Engineer: The target is a bacterial secreted and surface protein: MRTLTKSLLTASILGLGTAASAQMAEIQNGEALSADATIAENAMQVQNFSTLVAAVQAAGLAEDLMGPGPFTVFAPTDEAFARLPEGTLDNLLLPENAASLETLLRAHVVPGYIGAAEIEAGLDGAMPTGGETTLQMLDDRLYARTLTAGENIYFEENGDAIEIAAEVESADQVISPEARIIATDIMSSNGVIHVIDGVLMPQM

The starting binder is: SDEVKEKVRELRKELRDALEEVIAALKERREGNEFIENLYDNAKSEFDELEAGGFNTVSDLKLALGIVKFYALYLERN

Backbone model:
């Protein structure tokens, strides 16, 4: 595992330079990600998703992500998981906490297809398109419902970055950002993956 | 502590057993399939690291087991 989990994190990220989003899509043996592969297949090939893959399995969510979808997955990197307070991930991985882990992971998954272009258009004030997306607008705030009932992902623009959060500040209805989208539109046969640099923490 | 050392020993055995099973299954399916070959290379690298004395914390072992179990589930469904 040192070469797959810890060594892969160190070598992959440190060796890629400024083209990180495209280079993060390149994994073992240089194989590019494929739109013909499922989200699960693509995730298994990305070295920087090792923690996500393990967590999805521990939570019993792996089979759902192999299903027909479409899904939009906001995938935290291994570095994003490492930013959690020390011991947080270890505690979530305890067998007695599998339901909490599943709830957390489902809050990163939107049923339906949302590409980066749709998010950007919604943030620029264009009406979100219906049909294949669950992107919606309420009180001038762009959001999508997740697989966790009652939990949404909220979007906000900050300069050139798209910031996301599981909650809004109730007083001002402004999101308190938990992550930024750092790579978009990893197309898969059953949906799309967007890479994020933080873990969304839904209210429990 | 003795409890942690015993847990590590148990998890290392579980990881070794899971890796042996997954590697064998991947080896049977790898020819002509780049995706399966990549999974095989990853699993083999994990096995070699385990045999070299790696994976000495509960956290590292649980993460390694999660990945290998994901591979096993994938192979069962596909």
């Amino acid at each position: 595992m040192r070469t797959l989990t810890k060594s892969l994190l160190t070598a992959s990220i440190l060796g890629l330079g400024t083209a990180a989003s495209a280079q993060m899509a390149e994994i073992q043996n240089g194989e590019a990600l494929s739109a013909d592969a499922t989200i699960a297949e693509n995730a298994m090939q990305v070295q920087n998703f090792s923690t996500l893959v393990a967590a999805v399995q521990a939570a019993g969510l792996a089979e759902d992500l192999m299903g027909p979808g479409p899904f939009t997955v906001f995938a935290p990197t291994d570095e994003a998981f490492a930013r959690l307070p020390e011991g947080t991930l270890d505690n979530l991985l305890l067998p007695e906490n599998a339901a909490s882990l599943e709830t957390l992971l489902r809050a990163h998954v939107v049923p339906g297809y949302i590409g980066a272009a749709e998010i950007e258009a919604g943030l620029d004030g264009a009406m979100p398109t219906g049909g294949e997306t669950t992107l919606q607008m309420l009180d001038d705030r762009l959001y999508a419902r997740t697989l966790t009932a009652g939990e949404n992902i909220y979007f906000e623009e900050n300069g050139d970055a798209i910031e996301i959060a599981a909650e809004v500040e109730s007083a001002d209805q402004v999101i308190s950002p938990e992550a930024r989208i750092i790579a978009t539109d990893i197309m898969s046969s059953n949906g799309v993956i967007h890479v994020i640099d933080g873990v969304l923490m839904p209210q429990m | 502590s003795d409890e942690v050392k015993e847990k590590v020993r148990e998890l290392r055995k579980e990881l070794r057993d899971a890796l042996e099973e997954v590697i064998a299954a991947l080896k049977e399916r790898r020819e002509g399939n780049e995706f399966i070959e990549n999974l095989y290379d990853n699993a083999k690298s994990e096995f070699d690291e385990l045999e070299a004395g790696g994976f000495n914390t509960v956290s590292d072992l649980k993460l390694a087991l999660g990945i290998v179990k994901f591979y096993a589930l994938y192979l069962e469904r596909n």

Analyst: Every structure and every effect on binding here is a computed prediction, not a measurement.

Engineer: What does p.Lys62Arg do? In binder helix 3, Lys62 only grazes the target's Leu93 and Leu94.

Analyst: It is predicted to be advantageous, and this variant becomes the working design. Arg62 rests against target Pro95, so its longer reach and flat guanidinium group may suit that loop.

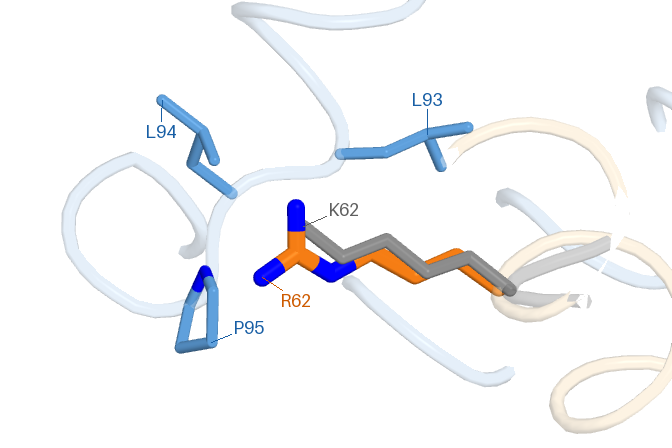
The p.Lys62Arg edit, with the old side chain gray, the new one orange, and target Leu93, Leu94 and Pro95 blue. Each close-up shows one of several predicted models, with close polar atoms joined by dashes; the text follows the consensus of the predictions, so the two can differ.

Engineer: And p.Phe35Ile, in helix 2? The ring lies against target Glu41, Met44 and Gln45.

Analyst: That is predicted to be tolerated, with no real change, so Phe35 stays. Ile35 keeps Glu41 and Gln45 but loses Met44, and binder Leu73 loses target Ala62. A branched hydrophobic side chain seems to cover enough of this patch.

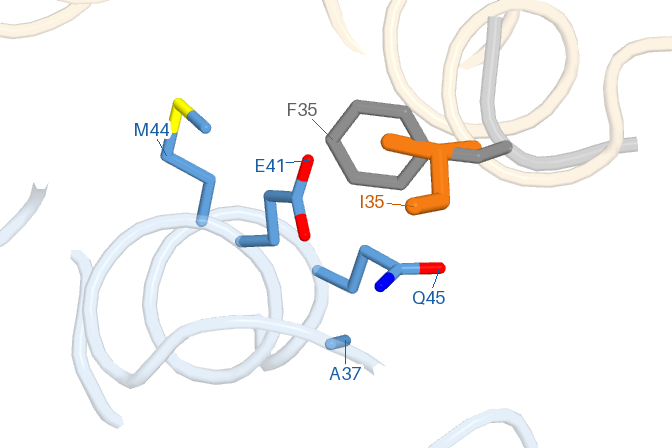
The p.Phe35Ile edit beside target Glu41, Met44 and Gln45.

Engineer: What about p.Phe35Glu, replacing the same ring on the same patch?

Analyst: A large predicted loss. The binder can no longer be placed reliably. Glutamate probably sacrifices nonpolar contact while bringing a negative charge close to target Glu41.

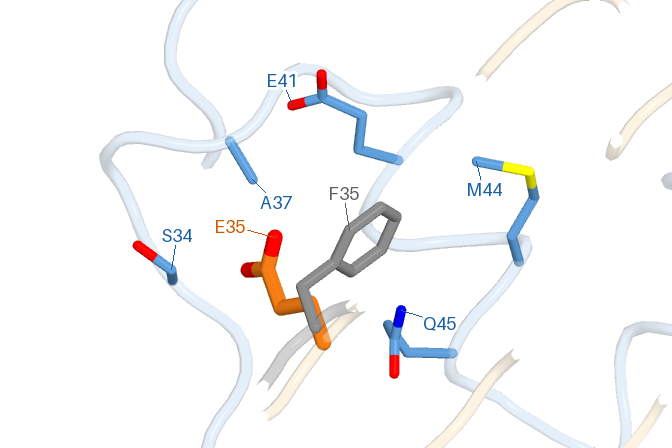
The p.Phe35Glu edit with target Glu41, Met44 and Gln45.

Engineer: How does p.Phe70Trp fare? From helix 3, Phe70 sits among target Ala40, Met44, Val53, Val56, Gln57, Ala62 and Met66.

Analyst: It is predicted to be severely damaging, and no dependable arrangement of the complex emerges. This mostly hydrophobic pocket accommodates a phenyl ring, and the larger indole may not fit.

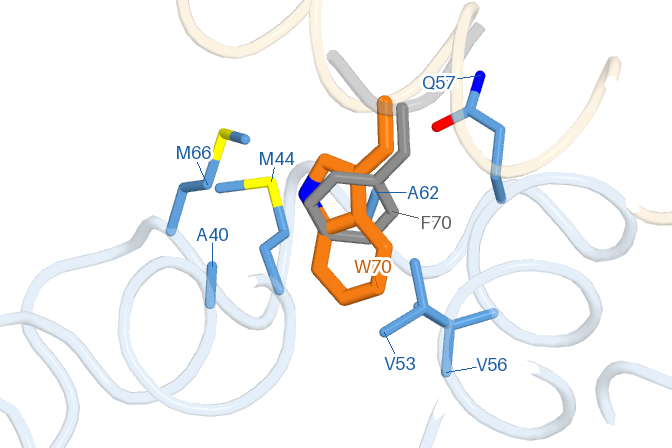
The p.Phe70Trp edit amid target Met44, Val53, Val56 and Met66.

Engineer: Take p.Ser59Thr, in helix 3, where the serine hydrogen-bonds to target Asp90.

Analyst: That gives a predicted gain and joins the working design. Thr59 keeps the hydrogen bond and also nestles against Asp90, although binder Arg77 loses contact with target Met66. The likely benefit is a methyl group added without giving up the hydroxyl.

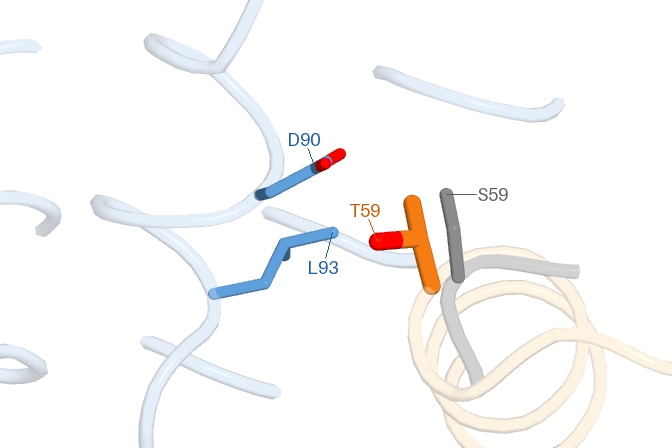
The p.Ser59Thr edit near target Asp90 and Leu93.

Engineer: With Thr59 in place, what does p.Phe35Ile do? Phe35 still meets target Glu41, Met44 and Gln45.

Analyst: The prediction is again neutral, and the working design keeps phenylalanine. Isoleucine touches Glu41 and Gln45 alone, which suggests that this position need not reach Met44.

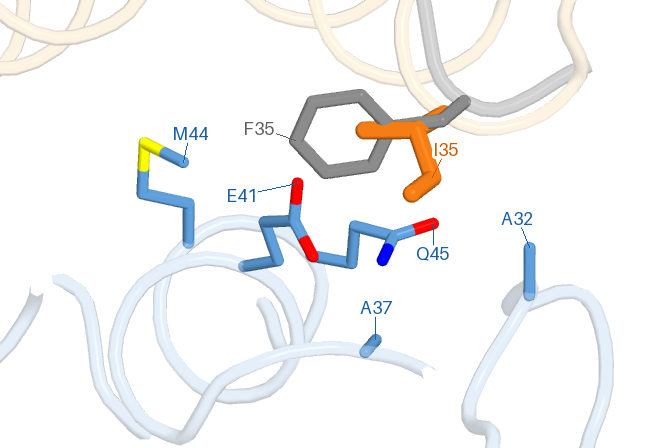
The p.Phe35Ile edit facing target Glu41, Met44 and Gln45.

Engineer: And p.Asn38Met? This helix 2 asparagine leans on target Gln45 and hydrogen-bonds to it.

Analyst: It is predicted to be tolerated but brings no gain, so Asn38 remains. Met38 touches Gln45 without the hydrogen bond, and binder Arg77 regains target Met66. Either the bond matters little or the altered packing makes up for it.

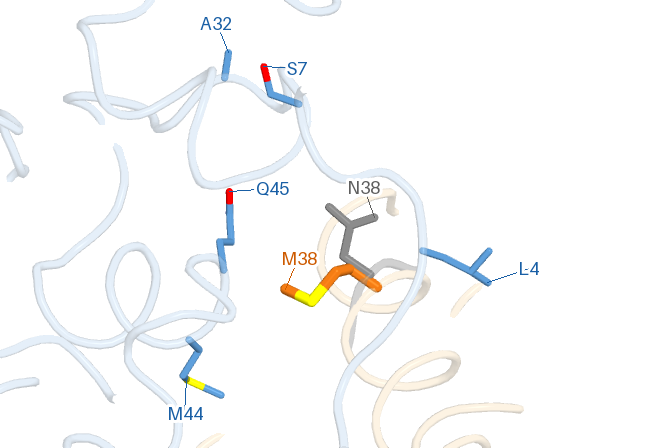
The p.Asn38Met edit with target Met44 and Gln45.

Engineer: What happens with p.Phe35Tyr, which adds a hydroxyl to the ring on target Glu41, Met44 and Gln45?

Analyst: The predicted loss is large, and the binder's placement becomes uncertain. Since isoleucine is accepted and glutamate is not, the site may want a nonpolar group, or lack room for the hydroxyl.

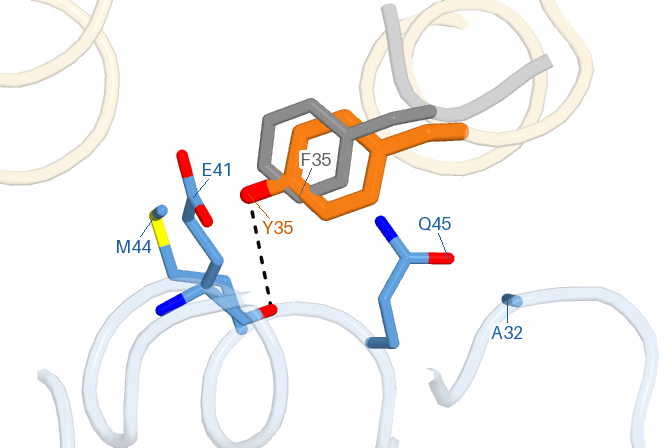
The p.Phe35Tyr edit alongside target Glu41, Met44 and Gln45.

Engineer: Consider p.Glu34Pro/p.Glu46Ile, both in helix 2. Binder Glu34 lies near target Glu31, while binder Glu46 has no consistent contact with the target.

Analyst: Together they are predicted to be advantageous, and both enter the working design. Neither new residue makes a lasting target contact. Removing the repulsion from Glu31 is a plausible reason, as is reducing negative charge against an acidic target, but neither edit can be credited alone.

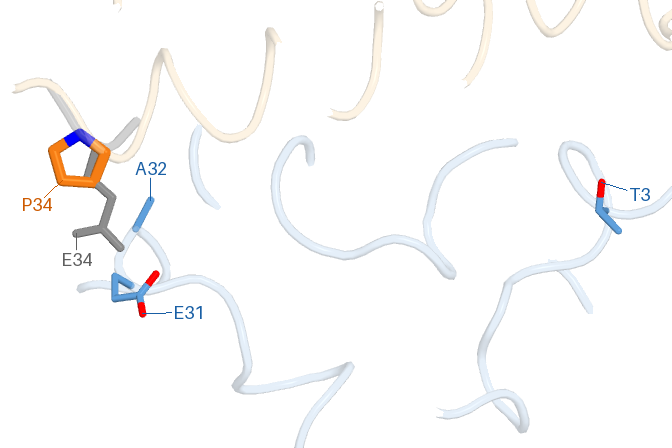
The p.Glu34Pro edit with target Thr3, Glu31 and Ala32.

Engineer: What of p.Leu73Lys/p.Tyr74His, in helix 3? Leu73 touches target Ala62 and Glu63. Tyr74 lies against target Glu41, Met44 and Met66, and hydrogen-bonds to Glu41.

Analyst: The pair is predicted to be highly damaging, leaving no trustworthy model of the complex. Both edits reduce hydrophobic surface, and histidine may be too short to reach Glu41. Their shares of the loss can't be separated.

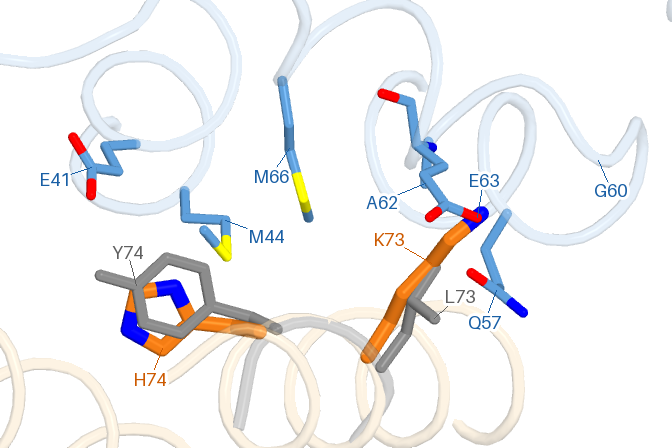
The p.Leu73Lys/p.Tyr74His variant laid onto the earlier design's pose, with target Glu41, Met44, Ala62, Glu63 and Met66.

Engineer: And p.Ile67Thr? In helix 3, Ile67 rests on target Ser50 and Ala54.

Analyst: A heavy predicted loss follows. Thr67 only brushes target Ser50, Val53 and Ala54. It is probably too small and polar to fill the space over these short side chains.

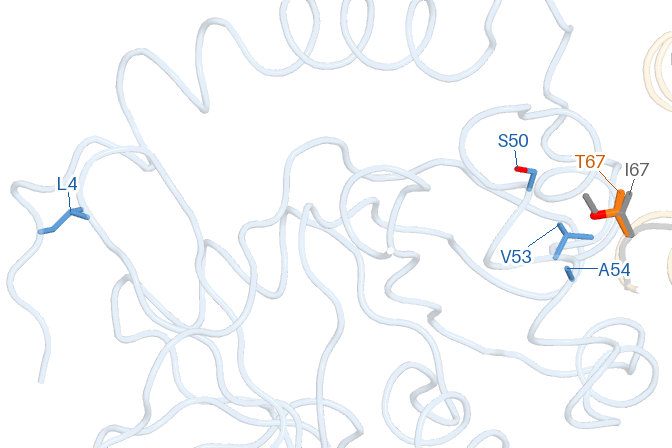
The p.Ile67Thr edit near target Ser50, Val53 and Ala54.

Engineer: How about p.Phe35Ala? In the working design, the ring now contacts target Glu41 and Gln45.

Analyst: It is predicted to be strongly damaging. Ala35 makes a backbone hydrogen bond to Gln45, but the binder shifts. Its Asn38, Leu63 and Tyr74 lose their packing against target Gln45, Thr51 and Met66, respectively. Nonpolar bulk at position 35 apparently helps seat both helices.

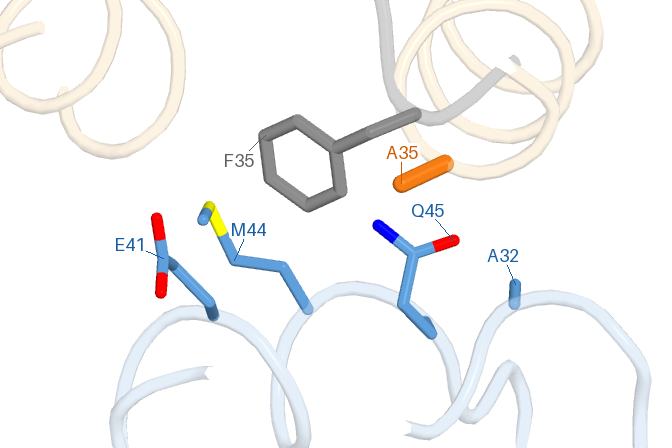
The p.Phe35Ala edit beside target Glu41, Met44 and Gln45.

Engineer: What does p.Lys69Arg/p.Phe70Gly do? Lys69, in helix 3, lies along target Gln57, and Phe70 occupies the pocket around target Met44, Val53 and Met66.

Analyst: The result is a large predicted loss, with no reliable placement of the binder. Glycine would empty the pocket and could loosen the helix, making it the likelier cause, though this variant doesn't isolate it.

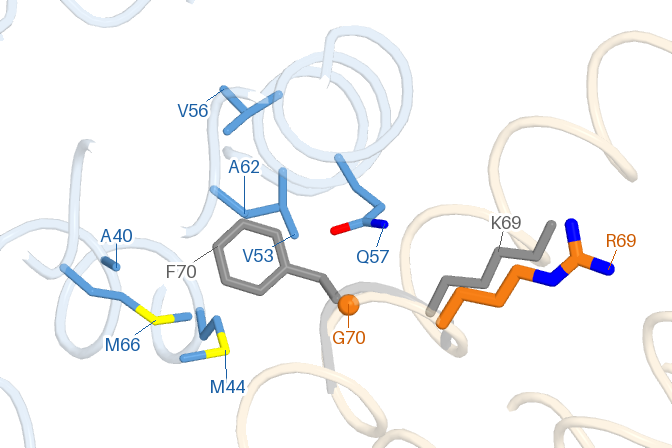
The p.Lys69Arg/p.Phe70Gly variant laid onto the earlier design's pose, with target Met44, Val53, Gln57 and Met66.

Engineer: And p.Ile67Trp/p.Lys69Gln? Ile67 covers target Ser50 and Ala54, while Lys69 meets target Gln57.

Analyst: This is predicted to be very damaging. Gln69 keeps the Gln57 contact, but Trp67 now sits on target Ser50 and Val53, and the binder moves. The bulky indole may wedge the surfaces out of register, although losing the lysine's charge could also matter.

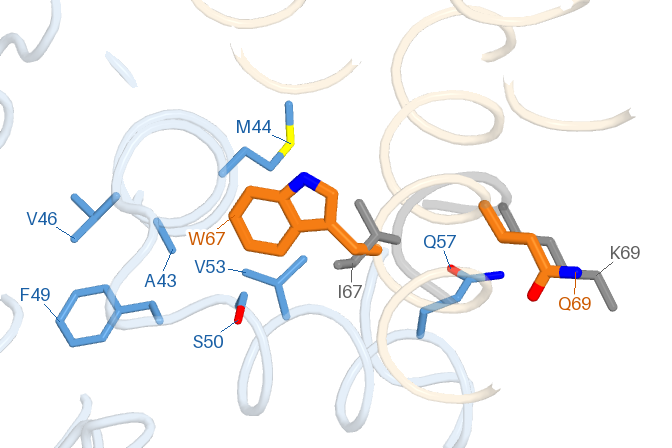
The p.Ile67Trp/p.Lys69Gln edits with target Ser50, Val53 and Gln57.

Engineer: What about p.Ile46Phe, at the helix 2 position that has no steady partner on the target?

Analyst: It is predicted to be tolerated, with essentially no change, so Ile46 stays. Phe46 also finds no persistent contact, presumably because this position lies outside the interface.

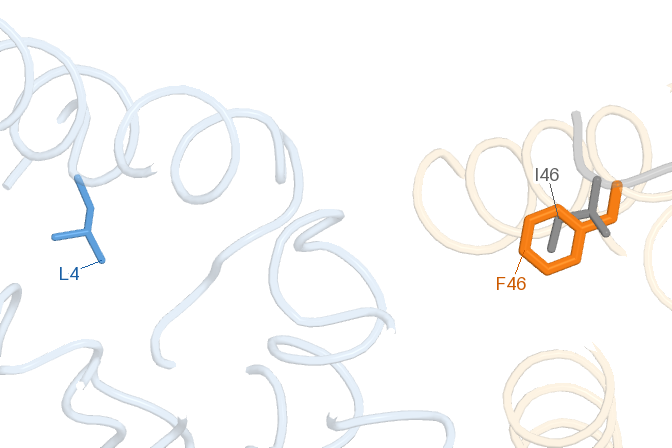
The p.Ile46Phe edit with target Leu4.

Engineer: Which design comes out best overall?

Analyst: The one carrying p.Glu34Pro/p.Glu46Ile/p.Ser59Thr/p.Lys62Arg, a large predicted gain over the start, with a confidently modelled interface: SDEVKEKVRELRKELRDALEEVIAALKERREGNPFIENLYDNAKSIFDELEAGGFNTVTDLRLALGIVKFYALYLERN

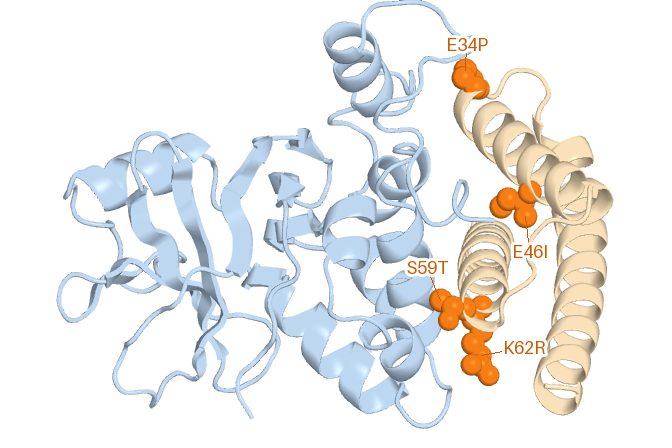
The final complex, with the target pale blue, the binder pale orange, and side chains that differ from the start as orange spheres.

Engineer: So what does this target want from a binder?

Analyst: The predictions favor a closely fitted hydrophobic center on helix 3. Binder Phe70 fills the pocket lined by target Met44, Val53, Val56 and Met66, and the medium-sized Ile67 covers target Ser50 and Ala54. Binder Leu73 and Tyr74, changed only as a pair, extend that surface, with the tyrosine hydrogen-bonding to target Glu41. On helix 2, position 35 needs nonpolar bulk, either phenylalanine or isoleucine, while positions 38 and 46 accept the alternatives tried.

At the edges, they favor threonine at 59 against target Asp90, arginine at 62 against target Leu93 and Pro95, and replacing binder Glu34 and Glu46 together with uncharged residues.

They disfavor glutamate, tyrosine or alanine at 35, threonine at 67 and tryptophan at 70. On the evidence of paired edits only, they also argue against tryptophan at 67, glycine at 70, and making 73 and 74 more polar.